Nanobody design against ribosomal protein uL29

A helical glutamate that accepts hydrogen bonds from the nanobody's CDR3 backbone marks this site on the target, large ribosomal subunit protein uL29 from the Parcubacteria group. All structures and binding outcomes here are computed, not measured.

Target sequence: MKIKMTEIRTKEKPELDRILKDTREELRQLKTKAGAQDLKNVRAIRKLRLVVARVNTHMSELKTKLS

Starting nanobody: QVQLVETGGGLVQPGGSLRLSCTASGFTFSKYAMNWVRQAPGKGLEWLSGISGSGALTYYADSVKGRFTISRDNAKNTLYLQMNSLQPDDTAVYFCAKQEYGPILYIGYPENLAYWGQGTQVTVSS

Predicted complex (target, then binder):
């Protein structure tokens, strides 16, 4: 299943924090496999970095609204 | 060793409900996505639902969307499937399956389901 920006935008901070936790943990696990690198792992790392960026953008938007 | 033990199966009448449980051990449960898969008699495997490591993201096959609810309790190392509005074609062995890697990517992709329980039989019959 793909993680869509439209799905991320429906989430509040507690859920966004959990998505970040999941995403960062998967990044950690993929990086420990670096000795067996292939194109699938490189694409997976890129996808996860985009998820982190999108979640952080949405959290910053929520923070600005509260300030 | 990874162990997954499904419970909660049984005989139920059409329209009935069951809650399946899957108790996990041998790995850090919250660091992996989990899935439910079933196999009807004489049929192939059908993926039903998946949930991210933290539980923040859930996914469902169209055949069960609206009737089944996946959840997890990471403090109890337990995955759940609440099944409502059961019909005879839901009769199958239901398996809990651990993703090979990670808590969030590629949930429900068959090549990523590394460890399986023994299954629990669900029979829907009048």
């Amino acid at each position: 299943m793909k993680i869509k920006m439209t799905e991320i935008r429906t989430k509040e901070k507690p859920e966004l924090d959990r998505i970040l936790k999941d995403t960062r943990e998967e990044l950690r696990q993929l990086k420990t496999k670096a000795g067996a690198q292939d194109l699938k792992n490189v694409r997976a790392i890129r996808k996860l970095r985009l998820v982190v960026a999108r979640v952080n953008t949405h959290m910053s938007e929520l923070k600005t609204k509260l300030s | 060793q990874v162990q997954l033990v499904e419970t909660g199966g049984g005989l139920v009448q059409p329209g009935g409900s069951l809650r399946l449980s899957c108790t996990a051990s041998g790995f850090t449960f919250s660091k992996y996505a989990m899935n439910w898969v079933r196999q009807a008699p004489g049929k192939g495997l059908e993926w039903l639902s998946g949930i991210s490591g933290s539980g923040a993201l859930t996914y469902y096959a169209d055949s069960v969307k609206g009737r089944f609810t996946i959840s997890r309790d990471n403090a109890k190392n337990t995955l759940y499937l609440q099944m409502n509005s059961l019909q005879p074609d839901d009769t199958a062995v239901y398996f809990c399956a651990k993703q090979e890697y990670g808590p969030i990517l590629y949930i429900g992709y068959p090549e990523n389901l590394a460890y399986w329980g023994q299954g629990t039989q669900v029979t829907v019959s009048s």

Numbering runs sequentially along each chain, not by an antibody scheme. The glutamate is target Glu26, and one turn away, target Asp22 hydrogen-bonds to CDR2. Every swap is made in the binder, on the best design so far, called the incumbent.

Trial 1. Ser54→His/Pro103→His/Ile104→Gln replaces a CDR2 serine hydrogen-bonded to target Arg18 and Asp22, and two CDR3 residues resting against target Asp22 and Glu26. The set seems to hurt predicted binding. No reliable pose emerges, though glutamine may be too polar for target Ile3, which Ile104 also covers.

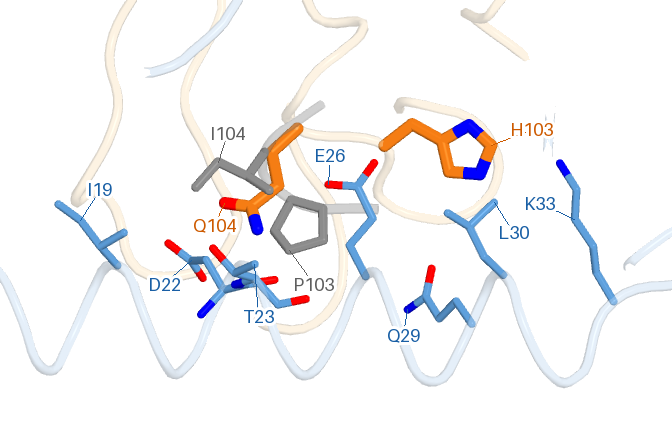
Ile104→Gln and Pro103→His near target Asp22 and Glu26, with old side chains gray, new ones orange and target residues blue. Throughout, dashed lines are the polar contacts of just the one model drawn; the discussion ignores those that don't recur across predictions.

Trial 2. Ser54→Lys/Leu105→His/Asn112→Asp changes the same serine, a CDR3 leucine lying against target Glu26, Ala44 and Leu48, and an asparagine grazing target Lys40. With these swaps, binding is expected to be compromised. The placement is uncertain; histidine may suit the leucine's largely nonpolar patch poorly.

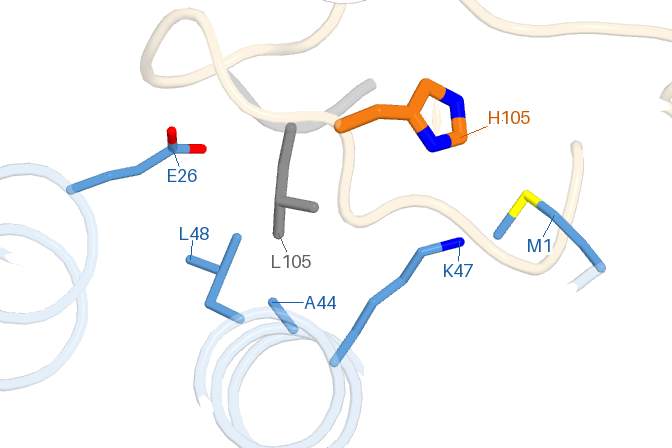
Leu105→His with target Glu26, Ala44 and Leu48.

Trial 3. Ser54→Val/Pro103→Gln/Tyr109→Met alters two neighbors of target Asp22 and a tyrosine brushing target Met1. The variant ranks below the incumbent in predicted binding. Val54 meets target Arg18, Lys21 and Asp22, Gln103 hydrogen-bonds to target Asp22 and Glu26, and Met109 finds no lasting partner. Serine's hydroxyl bonds go, but other bonds appear, so the contacts do not clearly explain the decline.

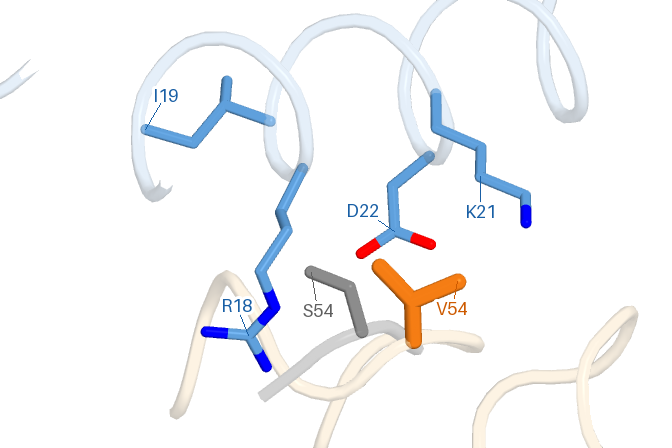
Ser54→Val with target Arg18, Lys21 and Asp22.

Trial 4. Ser54→Ile/Leu57→Ala/Tyr59→Phe reworks CDR2, where Ser54 bonds to target Asp22, Leu57 covers target Ile3 and Ile19, and Tyr59 leans on target Met1. This seems to hurt predicted binding badly. No dependable pose results. Alanine may leave the two isoleucines uncovered, though its effect is not isolated.

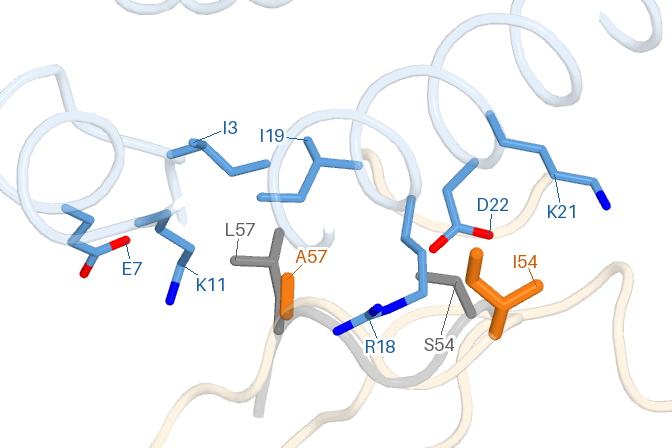
Ser54→Ile and Leu57→Ala with target Ile3, Ile19 and Asp22.

Trial 5. Leu57→His changes only the residue over target Ile3 and Ile19. If this swap were made, binding would be expected to suffer severely. The model cannot place the binder with confidence. The likely reason is that a polar ring is a poor substitute for leucine against two aliphatic side chains.

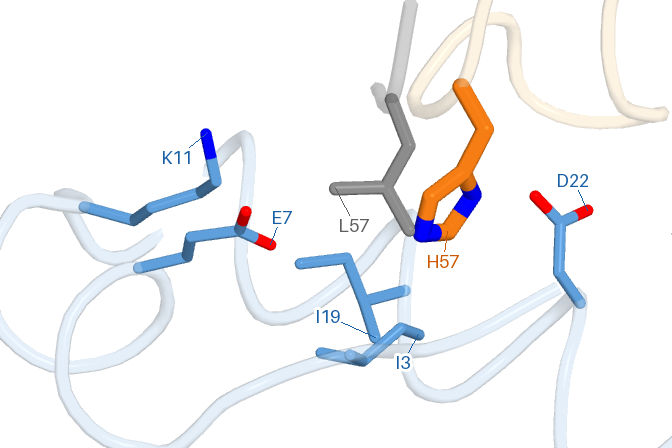
Leu57→His with target Ile3 and Ile19.

Trial 6. Tyr32→Asn/Ser54→Tyr/Tyr59→Ala removes the rings touching target Gln29 and Met1 and adds one where serine bonds to target Asp22. The binder is predicted to rank below the incumbent. Its contacts are unresolved, and either lost aromatic packing or crowding at position 54 could be responsible.

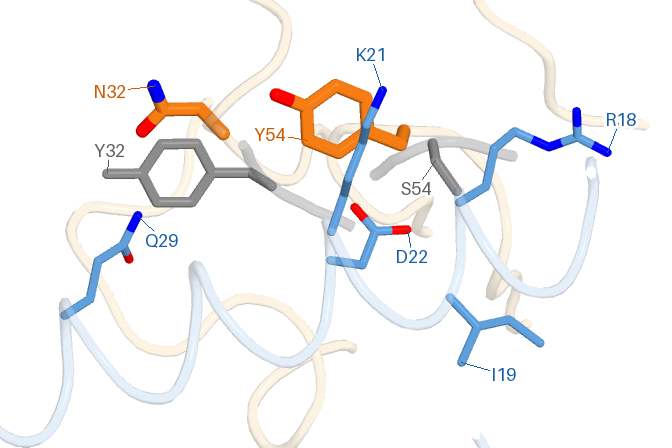
Ser54→Tyr and Tyr32→Asn with target Arg18, Asp22 and Gln29.

Trial 7. Tyr32→Arg/Ser54→Val/Ile107→Leu replaces the tyrosine on target Gln29, the serine at target Asp22 and an isoleucine just reaching target Met1. The combination appears very harmful to modelled binding. No trustworthy pose is found, so the loss cannot be traced to one swap.

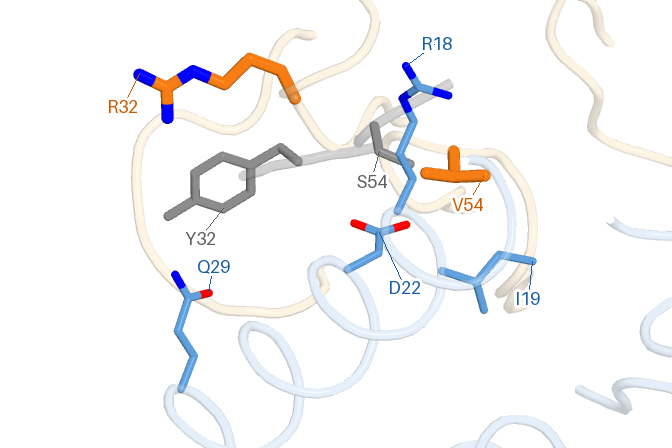
Ser54→Val and Tyr32→Arg with target Arg18, Asp22 and Gln29.

Trial 8. Ser30→Tyr/Leu57→Tyr/Leu105→Val changes a CDR1 serine skimming target Asp22 and two leucines, one on target Ile3 and Ile19, the other on target Ala44 and Leu48. Binding would probably be weakened, according to the prediction. The pose is uncertain, but both nonpolar patches may prefer leucine's shape.

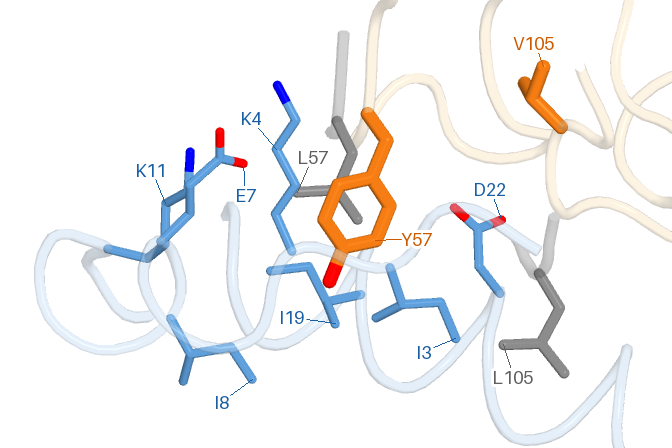
Leu57→Tyr and Leu105→Val with target Ile3, Ile19 and Asp22.

Trial 9. Ala56→Arg/Tyr59→Arg/Leu105→Phe alters residues that touch target Arg18, Met1 and Leu48, respectively. The variant falls far below the incumbent in predicted binding. Without a credible pose, repulsion from target Arg18 and an oversized ring at position 105 are only possibilities.

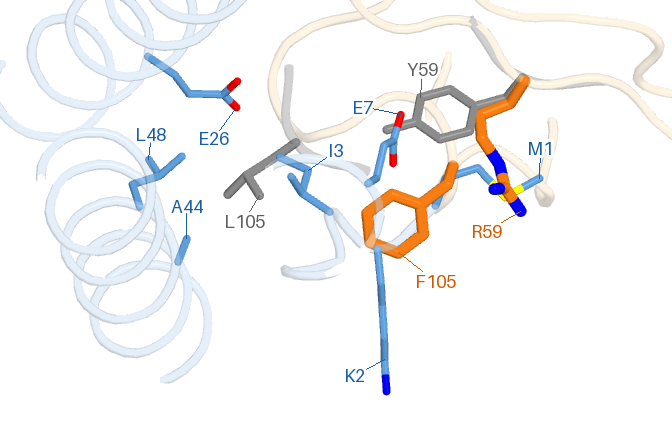
Leu105→Phe and Tyr59→Arg, laid onto the earlier design's pose, with target Met1, Ala44 and Leu48.

Trial 10. Pro103→Ala replaces the CDR3 proline lying along target Asp22, Glu25 and Glu26. The swap seems to help predicted binding and is carried forward. Ala103 still touches target Asp22 and adds a backbone hydrogen bond to target Glu26. Binder Ile104 reaches target Ile19, while Leu105 trades packing on target Glu26 for Lys47. Proline has no backbone NH, so supplying one probably helps. Gln103 makes that bond too in trial 3, where its bulk or the accompanying swaps may cancel the benefit.

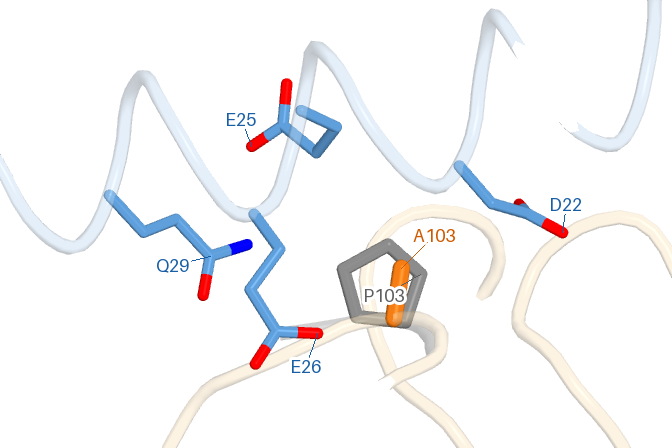
Pro103→Ala with target Asp22, Glu25 and Glu26.

Trial 11. Lys31→Arg/Ser54→Ala/Tyr59→Phe changes a CDR1 lysine touching target Glu25 and Gln29 near the like-charged Arg28, the serine at target Asp22, and the tyrosine on target Met1. The binder is predicted to rank alongside the incumbent, which stays. Arg31 and Phe59 preserve the old packing. Ala54 loses the hydroxyl bonds, but binder Gly53 bonds to target Asp22 and Ala56 reaches target Glu15 and Ile19, perhaps compensating.

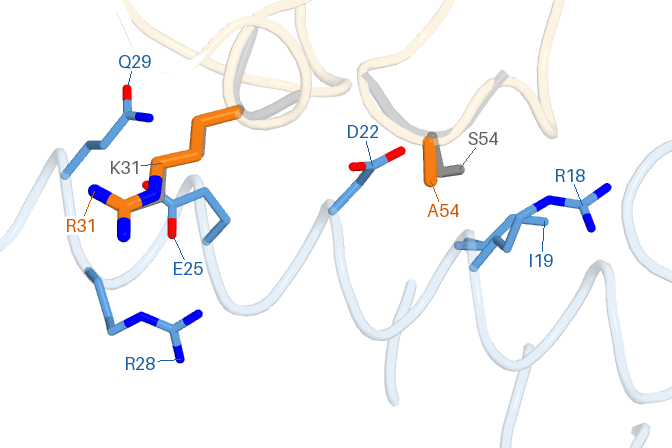
Ser54→Ala and Lys31→Arg with target Asp22, Glu25 and Arg28.

Trial 12. Lys31→Arg/Tyr59→Phe/Tyr106→Asp revisits the residues on target Glu25 and Met1 and replaces a CDR3 tyrosine hydrogen-bonded to target Lys47. With these swaps, binding is expected to improve, and all three are kept. Asp106 forms a salt bridge with that lysine, while Arg31 and Phe59 hold their predecessors' packing. Comparison with trial 11 points to the new charge pair, although no variant isolates it.

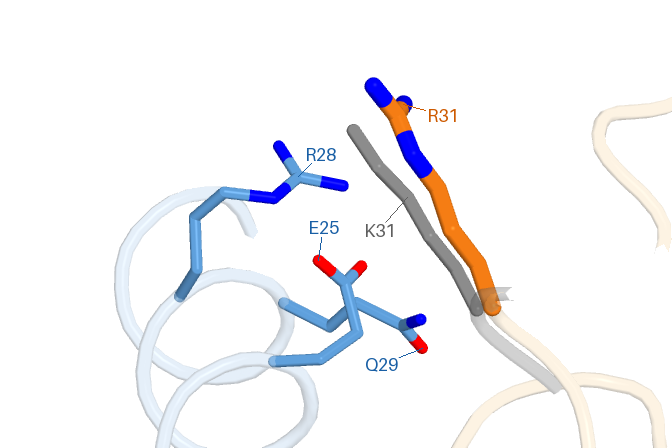
Lys31→Arg with target Glu25, Arg28 and Gln29.

Trial 13. Tyr32→Thr/Ser54→Glu/Phe59→Leu replaces the rings on target Gln29 and Met1 and the serine at target Asp22. This seems to hurt computed binding greatly. Thr32 loses steady contact, while Leu59 stays on target Met1. Glu54 forms a salt bridge with target Lys21 but sits close to target Asp22, so repulsion and lost packing may outweigh the bridge.

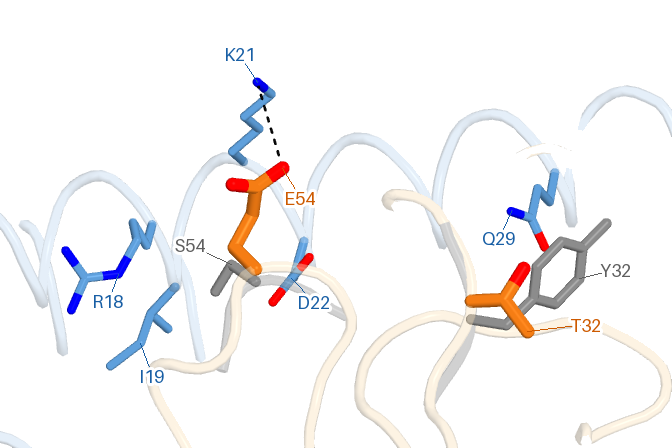
Ser54→Glu and Tyr32→Thr with target Lys21, Asp22 and Gln29.

Trial 14. Ser54→Ala/Gln99→Pro/Pro110→Leu changes the serine at target Arg18 and Asp22 and two CDR3 residues with no stable target contact. The variant ranks above the incumbent in predicted binding and replaces it. Ala54 retains backbone hydrogen bonds to both partners, and Pro99 and Leu110 remain off the interface. Binder Ala56, Tyr101 and Ile104 gain contacts with target Glu15, Leu30 and Ile19, respectively. The proline changes may reshape the loop, but no single swap can be credited.

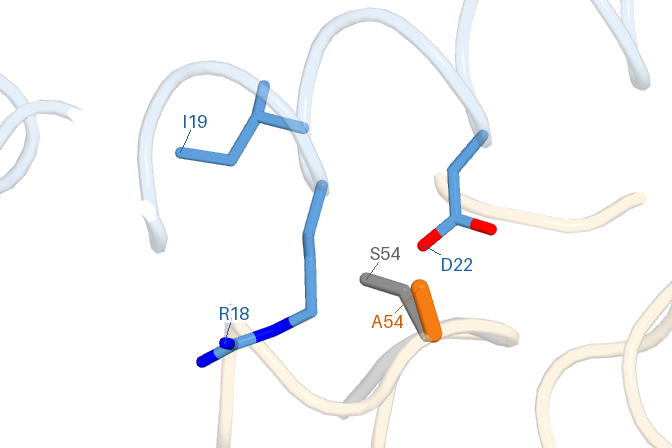
Ser54→Ala with target Arg18, Ile19 and Asp22.

Trial 15. Ile107→Glu alters a residue whose backbone now hydrogen-bonds to that of target Met1. If this swap were made, binding would be expected to drop sharply. Glu107 forms a salt bridge with target Lys2, but the pose shifts: binder Ala56 leaves target Lys11 and Glu15, and Leu57 leaves target Ile19. The bridge probably cannot repay the disturbance to CDR2.

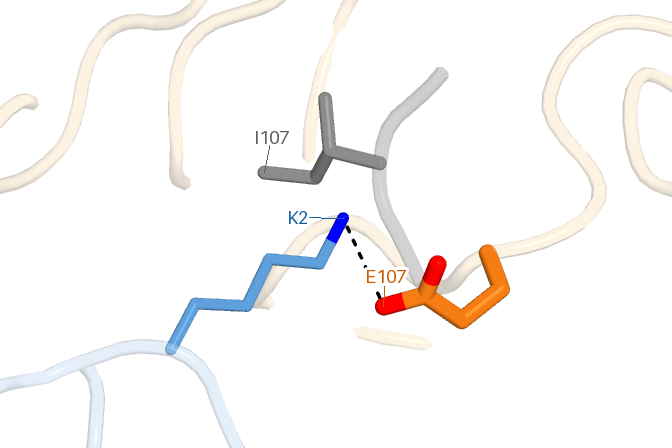
Ile107→Glu with target Lys2, the old binder laid onto the new pose.

Trial 16. Ala54→Ser/Phe59→Tyr/Ile104→Leu restores two starting residues, at target Asp22 and Met1, and changes the isoleucine against target Ile3, Ile19 and Asp22. The binder is predicted to rank far below the incumbent. Ser54 regains its hydroxyl bonds, Leu104 exchanges target Ile19 for Thr23, and binder Ala56 loses target Lys11, Glu15 and Ile19. Since earlier incumbents carry Ser54 and Tyr59, altered branching at position 104 is the main suspect, though unproven.

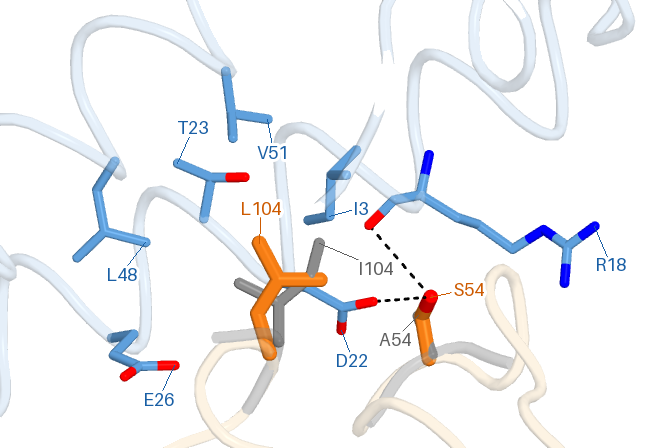
Ile104→Leu and Ala54→Ser with target Ile3, Asp22 and Thr23.

The best design comes from trial 14 and is predicted to bind far better than the start. It carries Lys31→Arg/Ser54→Ala/Tyr59→Phe/Gln99→Pro/Pro103→Ala/Tyr106→Asp/Pro110→Leu.

Final sequence: QVQLVETGGGLVQPGGSLRLSCTASGFTFSRYAMNWVRQAPGKGLEWLSGISGAGALTFYADSVKGRFTISRDNAKNTLYLQMNSLQPDDTAVYFCAKPEYGAILDIGYLENLAYWGQGTQVTVSS

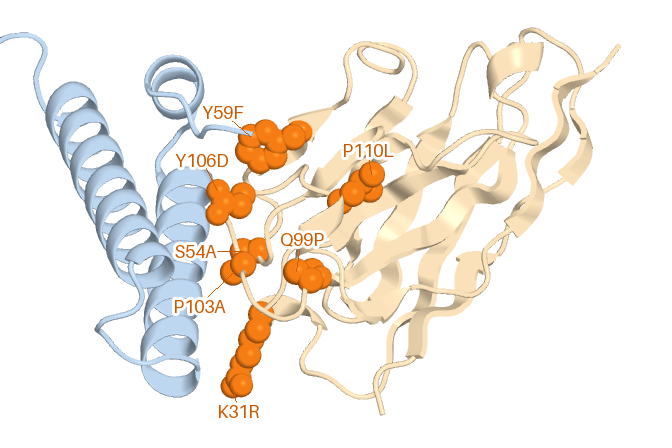
The final complex, with the target pale blue, the binder pale orange and side chains that differ from the start as orange spheres.

The predictions favor a binder that meets this target's acids with backbone hydrogen bonds: positions 103 to 105 at target Glu26, and 53 and 54, helped by the Ser52 side chain, at target Asp22. Alanine suits 103 better than proline, and 54 appears best kept small, although it is never changed alone.

Around these bonds, they favor closely fitted nonpolar side chains: Leu57 and Ile104 on target Ile3 and Ile19, Leu105 on target Ala44 and Leu48, and aromatic rings at binder positions 47 and 59 on target Met1. Lysine or arginine serves at 31, beside target Glu25. An acid at 106 may help, though its salt bridge is not among the final design's main contacts. The predictions argue against histidine at 57 and glutamate at 107 and, less directly, against bulk or negative charge at 54 and reshaping the side chains at 104 and 105.